Q: How does this starting antibody Fv sit on its target, the FKBP-type PPIase domain of Prochlorococcus marinus trigger factor?

Target: GDIAVVSFSGTYDDDGSAIEGGSSESMDVDLEDGQMIPGFVEGIIGMSLGSEKTVDCHFPDDYSKEDARGRKASFVINLKELKTRELP

Starting design: VH: EVQLVQSGAEVKKPGASVKVSCKASGYTFTKYRMHWVRQAPGQGLEWIGGINPENGDTFYRRKFQGRVTMTADTSTSTVYMELSSLRSEDTAVYYCARVLYWYGDIIAYWGQGTLVTVSS VL: DVQVTQSPSSLSASVGDRVTITCRSSQSLQYMFGINLLSWYLHKPGKAPQLLIYEASNRASGVPDRFSGSGSGTDFTLTISSLQPEDFATYYCQQLRGRSLTFGQGTKVEIK

In silico complex, binder last:
């Protein structure tokens, strides 16, 4: 149950526009979490601490935000910390 | 049509275990996470945990860690929840529930519920 | 764990009344893309729970438009604009931001 602390910014591939709510200077991302769009968590796995990577993602055709549906996106992700979640 | 059909009611003594089944149909079984939620008499809904049928990964509420086991049988499209060391406080209706979208954990489709009664 | 607390615990109202139920979270439920990870459910005795609202404000398929959700961050509201006889039930919020997907304690709505 590792948690990655990342910064990121995302743009749509088709027009280069910024994704609304698609950037953060710091966010805790659970690497076993199913809440992220396809590709995002997968792209973080294997990153080195302090490294930057551009991760390709694809919004599902039935995604809840209408203006994102079916669109491809690119996220520039920086891995800031890696935490191990302690279980009781 | 998404359907989740659970096994029938169980009566158990304290200290025993119970295994409730949830047979899924109407969708690609391995594509969607499955959750378990219970409601004891006079109480609210309580999330127990979930399973990803694709790979068998489980995630349990801390309270149930060590007493609950969830498994999936892809050949029968069935998820199981086993709760051990039963106490009277475990008397509840237990629901399996499938997520709305293949990503995320919005619970949308529910089984009919299984009453588990724990009494001496 | 992220906790959610509902208010009130119960209420009585007449058919046609506007009903408001609140859900307050111990931590922000806002996630990527401005999405608030909060769901609302209706639960009647002897029946399975029913999803009403997801992501704070989206009505699930088949849910009447008298049900609406609002709020962001830590404070959320379920509104029933004109209460109907079939709406007596217990309503639950559920947070999905934390690892434990906890429910609120429930709000019982009784129709006079």
């Amino acid at each position: 149950g590792d948690i990655a602390v990342v910064s990121f910014s995302g743009t749509y591939d088709d027009d280069g526009s910024a994704i609304e709510g698609g950037s953060s200077e710091s966010m805790d991302v659970d690497l076993e979490d199913g809440q992220m769009i396809p590709g995002f968590v997968e792209g973080i796995i294997g990153m080195s601490l302090g490294s930057e990577k551009t991760v390709d993602c694809h919004f599902p055709d039935d995604y809840s935000k209408e203006d994102a549906r079916g669109r491809k996106a690119s996220f520039v992700i920086n891995l800031k910390e890696l935490k191990t979640r302690e279980l009781p | 049509e998404v359907q989740l059909v659970q096994s029938g009611a169980e009566v158990k003594k304290p200290g025993a275990s119970v295994k409730v089944s949830c047979k899924a149909s109407g969708y690609t079984f391995t594509k969607y996470r499955m959750h378990w939620v219970r409601q004891a008499p006079g109480q609210g809904l309580e999330w127990i945990g979930g399973i990803n049928p694709e790979n068998g990964d489980t995630f349990y509420r801390r309270k149930f860690q060590g007493r609950v086991t969830m498994t999936a049988d892809t050949s029968t499209s069935t998820v199981y929840m086993e709760l051990s060391s039963l106490r009277s406080e475990d008397t509840a209706v237990y629901y399996c529930a499938r997520v709305l979208y293949w990503y995320g954990d919005i619970i949308a489709y529910w089984g009919q519920g299984t009453l588990v009664t724990v009494s001496s | 764990d992220v906790q959610v607390t509902q208010s009130p615990s119960s209420l009585s109202a007449s058919v046609g009344d506007r009903v408001t139920i609140t859900c307050r979270s111990s931590q922000s439920l806002q996630y990527m893309f401005g999405i608030n990870l909060l769901s609302w459910y209706l639960h009647k005795p002897g029946k399975a729970p029913q999803l009403l609202i997801y992501e704070a404000s989206n009505r699930a398929s088949g849910v009447p438009d008298r049900f609406s959700g609002s709020g962001s961050g830590t404070d959320f509201t379920l509104t029933i604009s004109s209460l109907q006889p079939e709406d007596f039930a217990t309503y639950y919020c559920q947070q999905l931001r934390g690892r434990s997907l906890t429910f609120g304690q429930g709000t019982k709505v009784e129709i006079k």

A: All structures and binding outcomes here are computed predictions, not laboratory measurements. H: and L: mark the antibody's heavy and light chains, each numbered sequentially; target residues have no prefix.

In CDR-L1, L:M32 lies against F8, M27, M36, F40 and F75, while L:F33 meets a patch including I19, I37 and F59. From CDR-H3, H:W102 covers P38 and P60, and H:Y103 rests on P60 and Y63. In CDR-L3, L:R99 forms salt bridges with D30 and E32. This is the initial baseline, and each step is compared with the best design so far.

Q: What does L:M32I do?

A: It is predicted to be damaging, so the baseline stays. Methionine reaches into the hydrophobic cluster around F8 and F40, whereas the isoleucine variant cannot be placed reliably. A shorter, branched side chain may fit poorly despite being nonpolar.

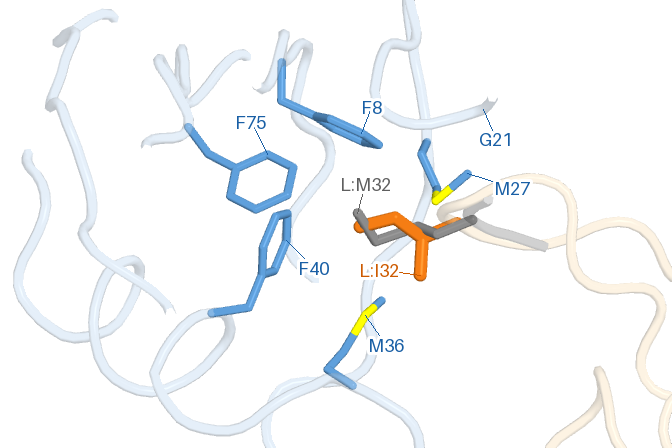
L:M32I near F8, M27, M36 and F40, with the old side chain gray, the new one orange and target residues blue. The close-ups each come from a single predicted structure, whose polar contacts are dashed; a bond that most other predictions lack is treated as absent in the text.

Q: And L:M32P?

A: Predicted binding is weaker, and methionine stays. No dependable bound arrangement emerges. Proline probably lacks the reach to replace methionine's contacts, and it may also constrain the loop.

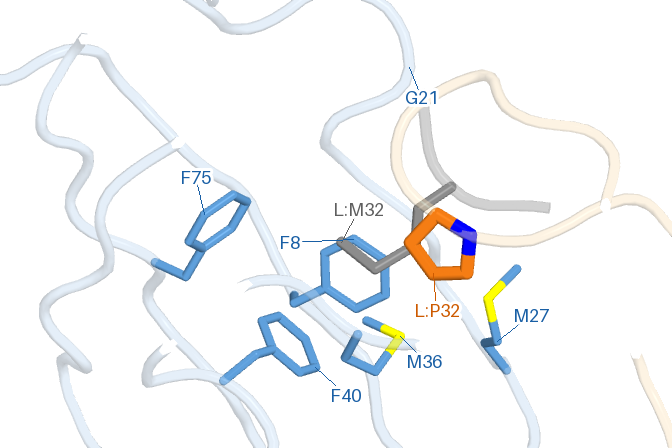
L:M32P beside F8, M27, M36 and F40.

Q: How does H:D105N/L:G34N fare?

A: The pair is predicted to be advantageous and becomes the baseline. In CDR-H3, H:D105 hydrogen bonds to Q35, while H:N105 bonds to the backbone of D33. In CDR-L1, L:G34 grazes G21, and asparagine also brushes E20 and K65. L:F33 loses contact with Y63. Removing a negative charge near acidic D33 may help, but neither mutation can be credited alone.

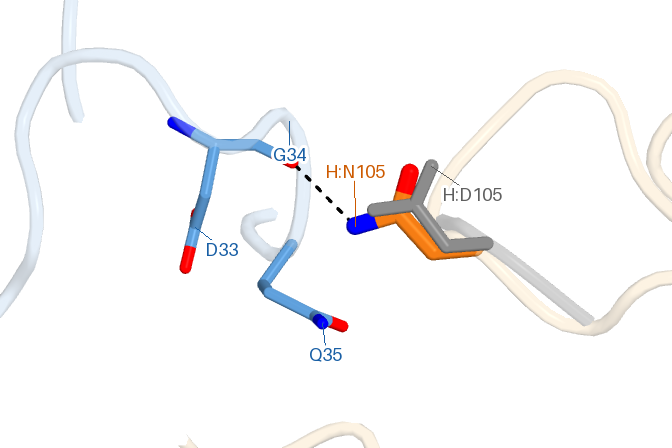
H:D105N with D33, G34 and Q35.

Q: What about H:Y103K/L:N34K?

A: This step is predicted to be damaging and is dropped. H:Y103 rests on P60 and Y63 and bonds to the S64 backbone; lysine merely skims G34 and Q35. L:K34 sits closer against G21 than asparagine does, and L:F33 regains Y63, but the hydrogen bonds from H:G104 and H:N105 disappear. Losing the ring's packing is a plausible cause, though either lysine could contribute.

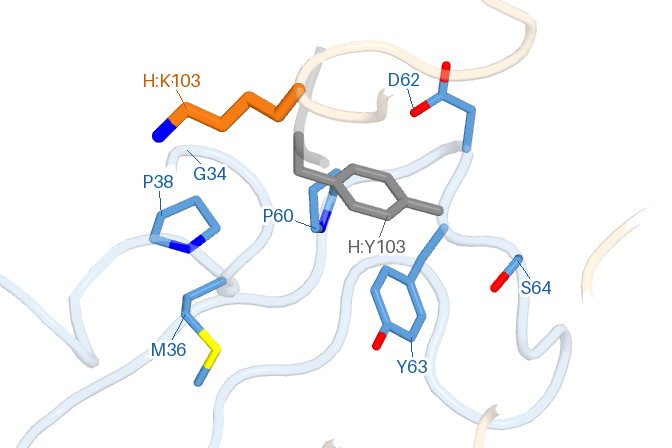
H:Y103K with G34, P60, Y63 and S64.

Q: What happens with L:F33Y/L:E55D?

A: Predicted binding is far weaker, so the baseline holds. L:F33 nestles among I19, G22, I37, F59 and F75, and L:E55 in CDR-L2 hydrogen bonds to S64. The variant has no trustworthy placement. A hydroxyl may be unwelcome in that nonpolar patch, or the shorter aspartate may fall short of S64.

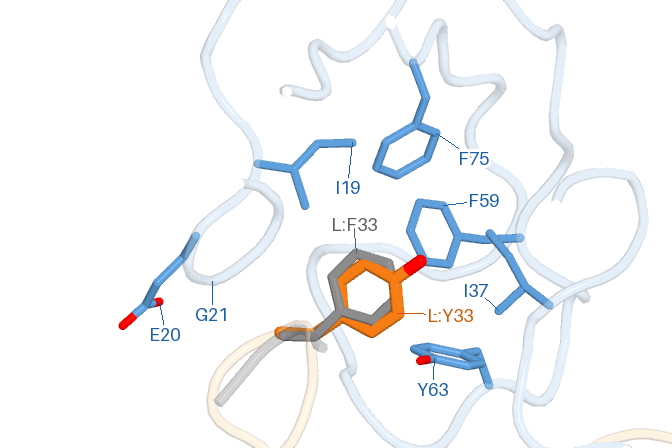
L:F33Y among I19, I37, F59 and F75.

Q: And H:G104S, in CDR-H3?

A: Predicted binding is stronger, and serine is carried forward. Glycine's backbone hydrogen bond to G34 gives way to glancing contact with G34 and Q35. Nearby, H:Y103 takes over packing against D62 from H:Y101 and bonds to its backbone, while H:N105 trades its D33 bond for contact with Q35. Serine's own contacts do not explain the gain, which may come from the loop resettling.

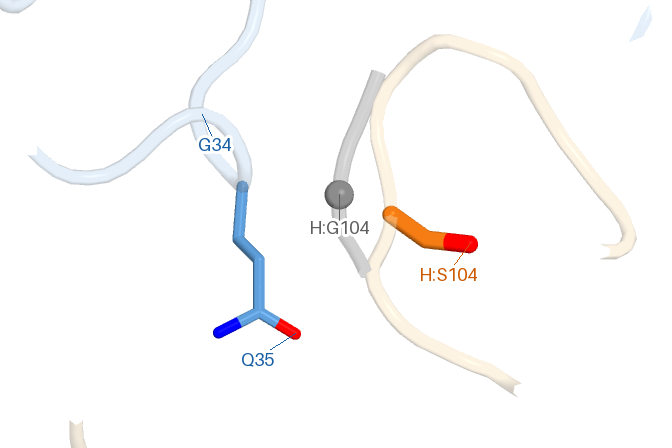
H:G104S beside G34 and Q35.

Q: What does L:L96S do in CDR-L3?

A: It is predicted to be tolerated, with no clear gain, so leucine stays. Both residues hydrogen bond to Q35 through their backbone, which may be why the side chain matters little. Elsewhere, H:R33 gains a salt bridge with D33 while H:Y103 lets go of D62.

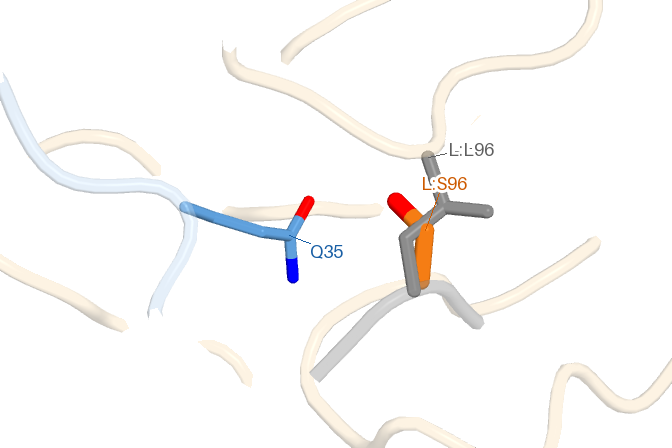
L:L96S next to Q35.

Q: How about H:N105E/L:N34G?

A: Together they are predicted to be damaging, and both asparagines remain. H:E105 keeps the backbone bond and packing with Q35. L:G34 gives up a faint contact with E20, and H:R33 loses its packing against G34. These small shifts explain little. Restoring negative charge near D33 could be costly, but the light-chain reversal might matter too.

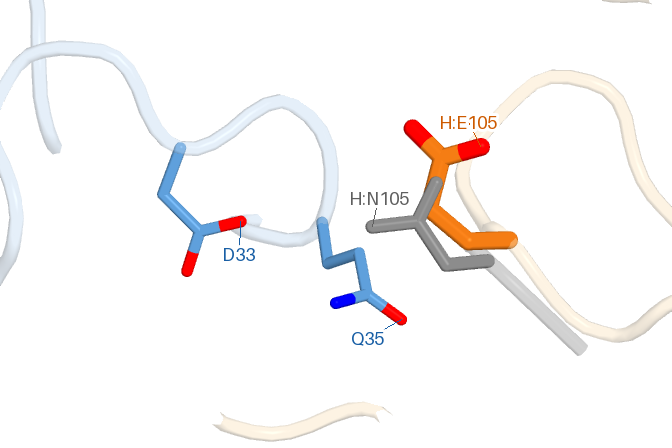
H:N105E with D33 and Q35.

Q: What comes of L:G98K?

A: This mutation is predicted to be advantageous and joins the baseline. Glycine at this CDR-L3 position makes no lasting contact, whereas lysine forms a salt bridge with D28. A long, positive side chain suits this acidic stretch, and the new pairing apparently outweighs L:M32 losing touch with F75.

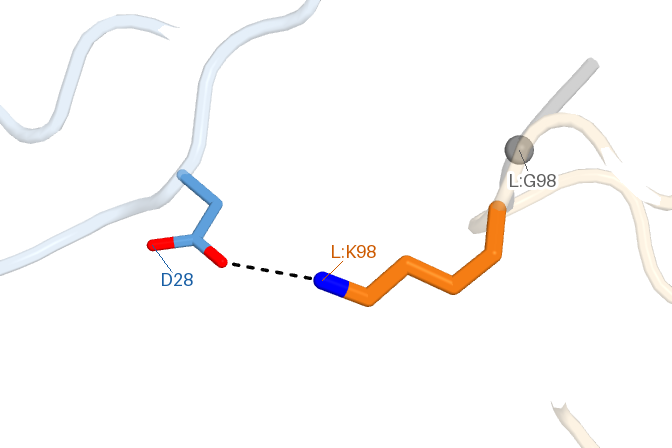
L:G98K beside D28.

Q: And L:Q30E, in CDR-L1?

A: Predicted binding is about the same, so glutamine is retained. Neither residue engages the target steadily, which probably explains the indifference to charge. H:F59 and H:N105 pick up contacts with D33, without evident benefit.

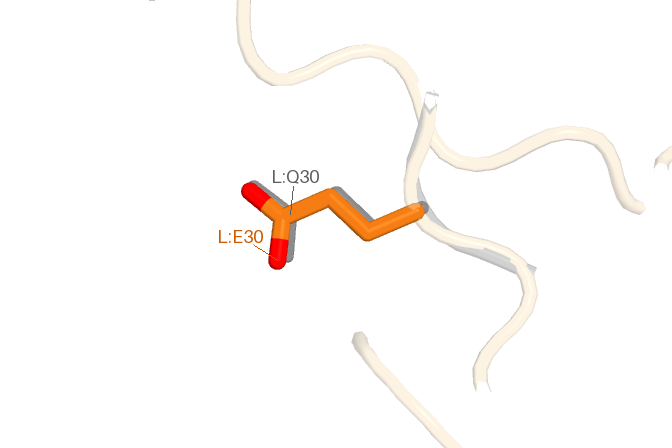
L:Q30E, with no target residue near enough to draw.

Q: What about L:L96T?

A: Threonine is predicted to be tolerated, leaving the baseline as it is. The backbone bond to Q35 persists, as it does with serine, again suggesting that this position works through its main chain. Added contacts from H:Y101 to S64 and L:Y31 to Q35 bring no clear advantage.

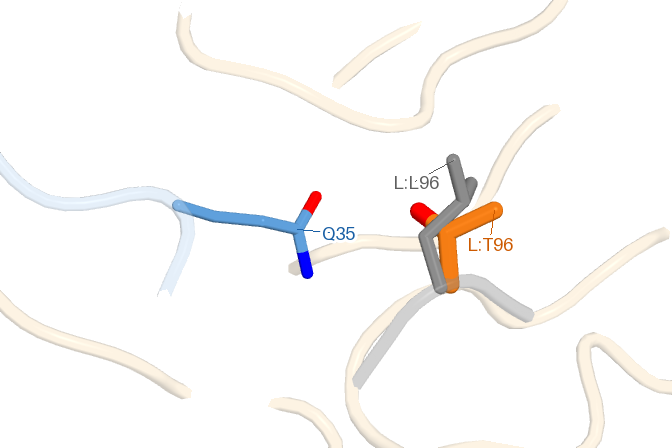
L:L96T alongside Q35.

Q: How does L:M32K fare?

A: It is predicted to be severely damaging and is discarded. Methionine lies against F8, M27, M36 and F40, while the lysine variant finds no reliable position. Lysine has comparable length, but burying its charge among nonpolar residues is likely expensive.

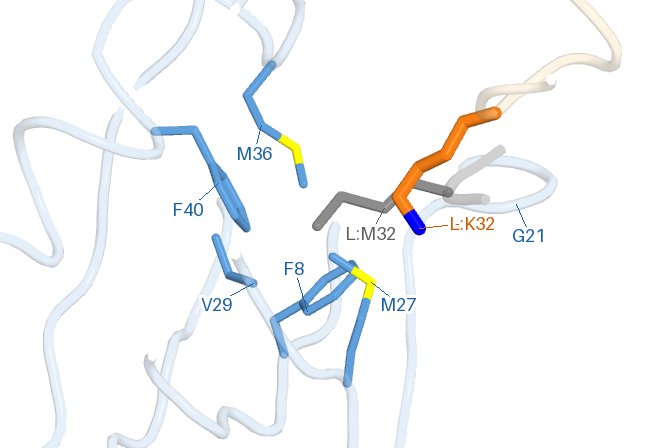
L:M32K among F8, M27, M36 and F40.

Q: And L:M32Q?

A: Predicted binding is weaker, so methionine remains. Glutamine keeps the contacts with F8, M27 and M36 but loses F40. It roughly copies methionine's shape, yet its polar amide probably suits the cluster less well. Taken with isoleucine, proline and lysine, this suggests a need for both flexible reach and nonpolar character.

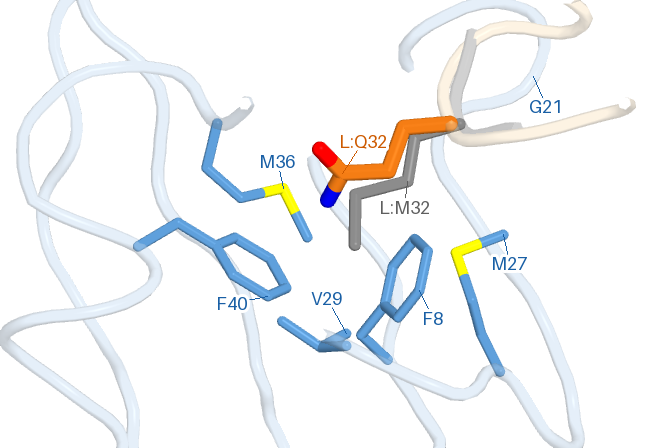
L:M32Q with F8, M27, M36 and F40.

Q: What does H:Y103R/L:I35Y do?

A: Predicted binding is much weaker, and neither mutation is kept. Arginine exchanges tyrosine's contacts with P60, Y63 and S64 for a salt bridge to E42. In CDR-L1, L:Y35 preserves isoleucine's packing against Y63 and K65 and adds a hydrogen bond to S64. The new polar contacts may not repay the packing lost at H:103, although the bulkier L:Y35 could share the blame.

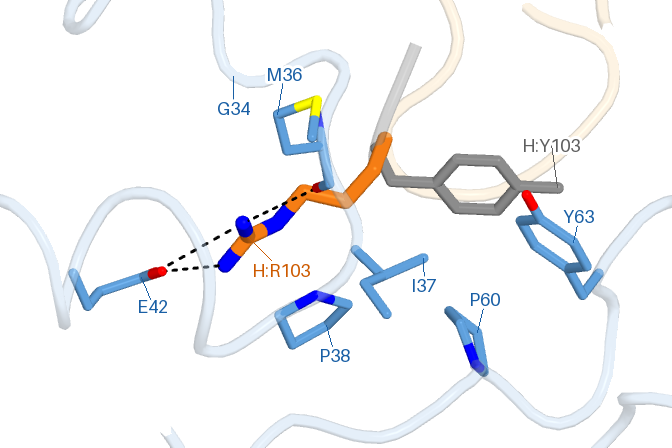
H:Y103R with E42, P60 and Y63.

Q: What about H:Y103I?

A: It is predicted to be tolerated, with binding essentially level, so the baseline keeps tyrosine. Isoleucine holds on to P60 and Y63, adds I37 and gives up the bond to S64, a residue that H:Y101 now engages. Nonpolar packing thus seems more important here than an aromatic ring, consistent with the setbacks in the pairs containing lysine or arginine.

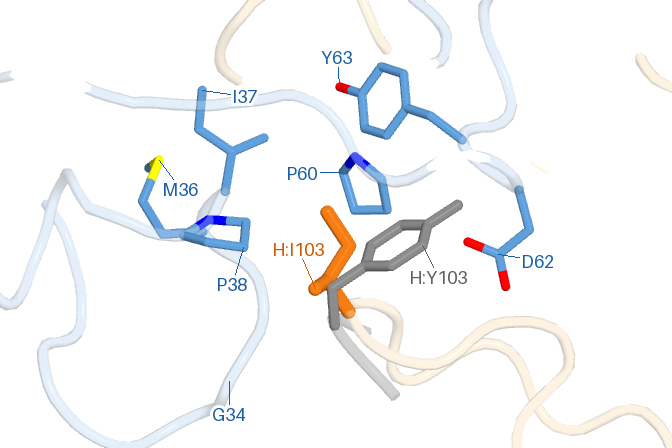
H:Y103I near I37, P60 and Y63.

Q: Which design is best overall?

A: The one carrying H:G104S/H:D105N/L:G34N/L:G98K, whose predicted binding is far stronger than at the start and whose interface is modelled with confidence.

Final design: VH: EVQLVQSGAEVKKPGASVKVSCKASGYTFTKYRMHWVRQAPGQGLEWIGGINPENGDTFYRRKFQGRVTMTADTSTSTVYMELSSLRSEDTAVYYCARVLYWYSNIIAYWGQGTLVTVSS VL: DVQVTQSPSSLSASVGDRVTITCRSSQSLQYMFNINLLSWYLHKPGKAPQLLIYEASNRASGVPDRFSGSGSGTDFTLTISSLQPEDFATYYCQQLRKRSLTFGQGTKVEIK

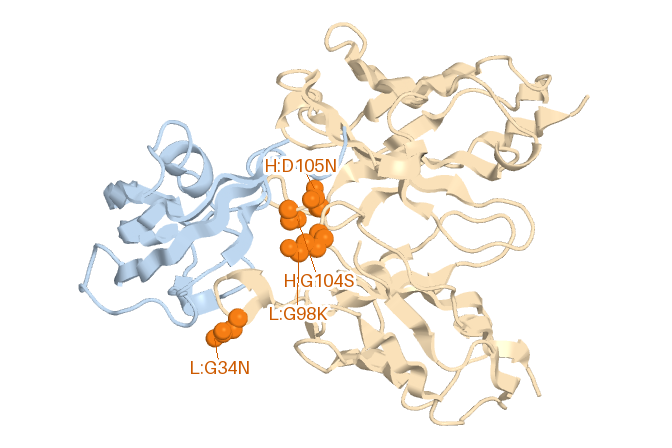
The whole final complex, with the target pale blue, the binder pale orange and side chains that differ from the start as orange spheres.

Q: What does this target want from a binder?

A: The predictions favor a hydrophobic core: methionine at L:32 against F8, M27, M36 and F40, and tyrosine or isoleucine at H:103 over P60 and Y63. The aromatic L:Y31, L:F33 and H:W102 complete the modelled packing, though their separate contributions are untested.

Around that core, they favor lysine at L:98 to pair with D28, serine at H:104, and asparagines at H:105 and L:34, supported only as a pair. L:96 accepts leucine, serine or threonine, and L:30 takes glutamine or glutamate.

They argue against shorter, polar or charged replacements at L:32. Less certainly, because the evidence comes from paired mutations, they also discourage positive charge at H:103, negative charge at H:105 and an added hydroxyl at L:33.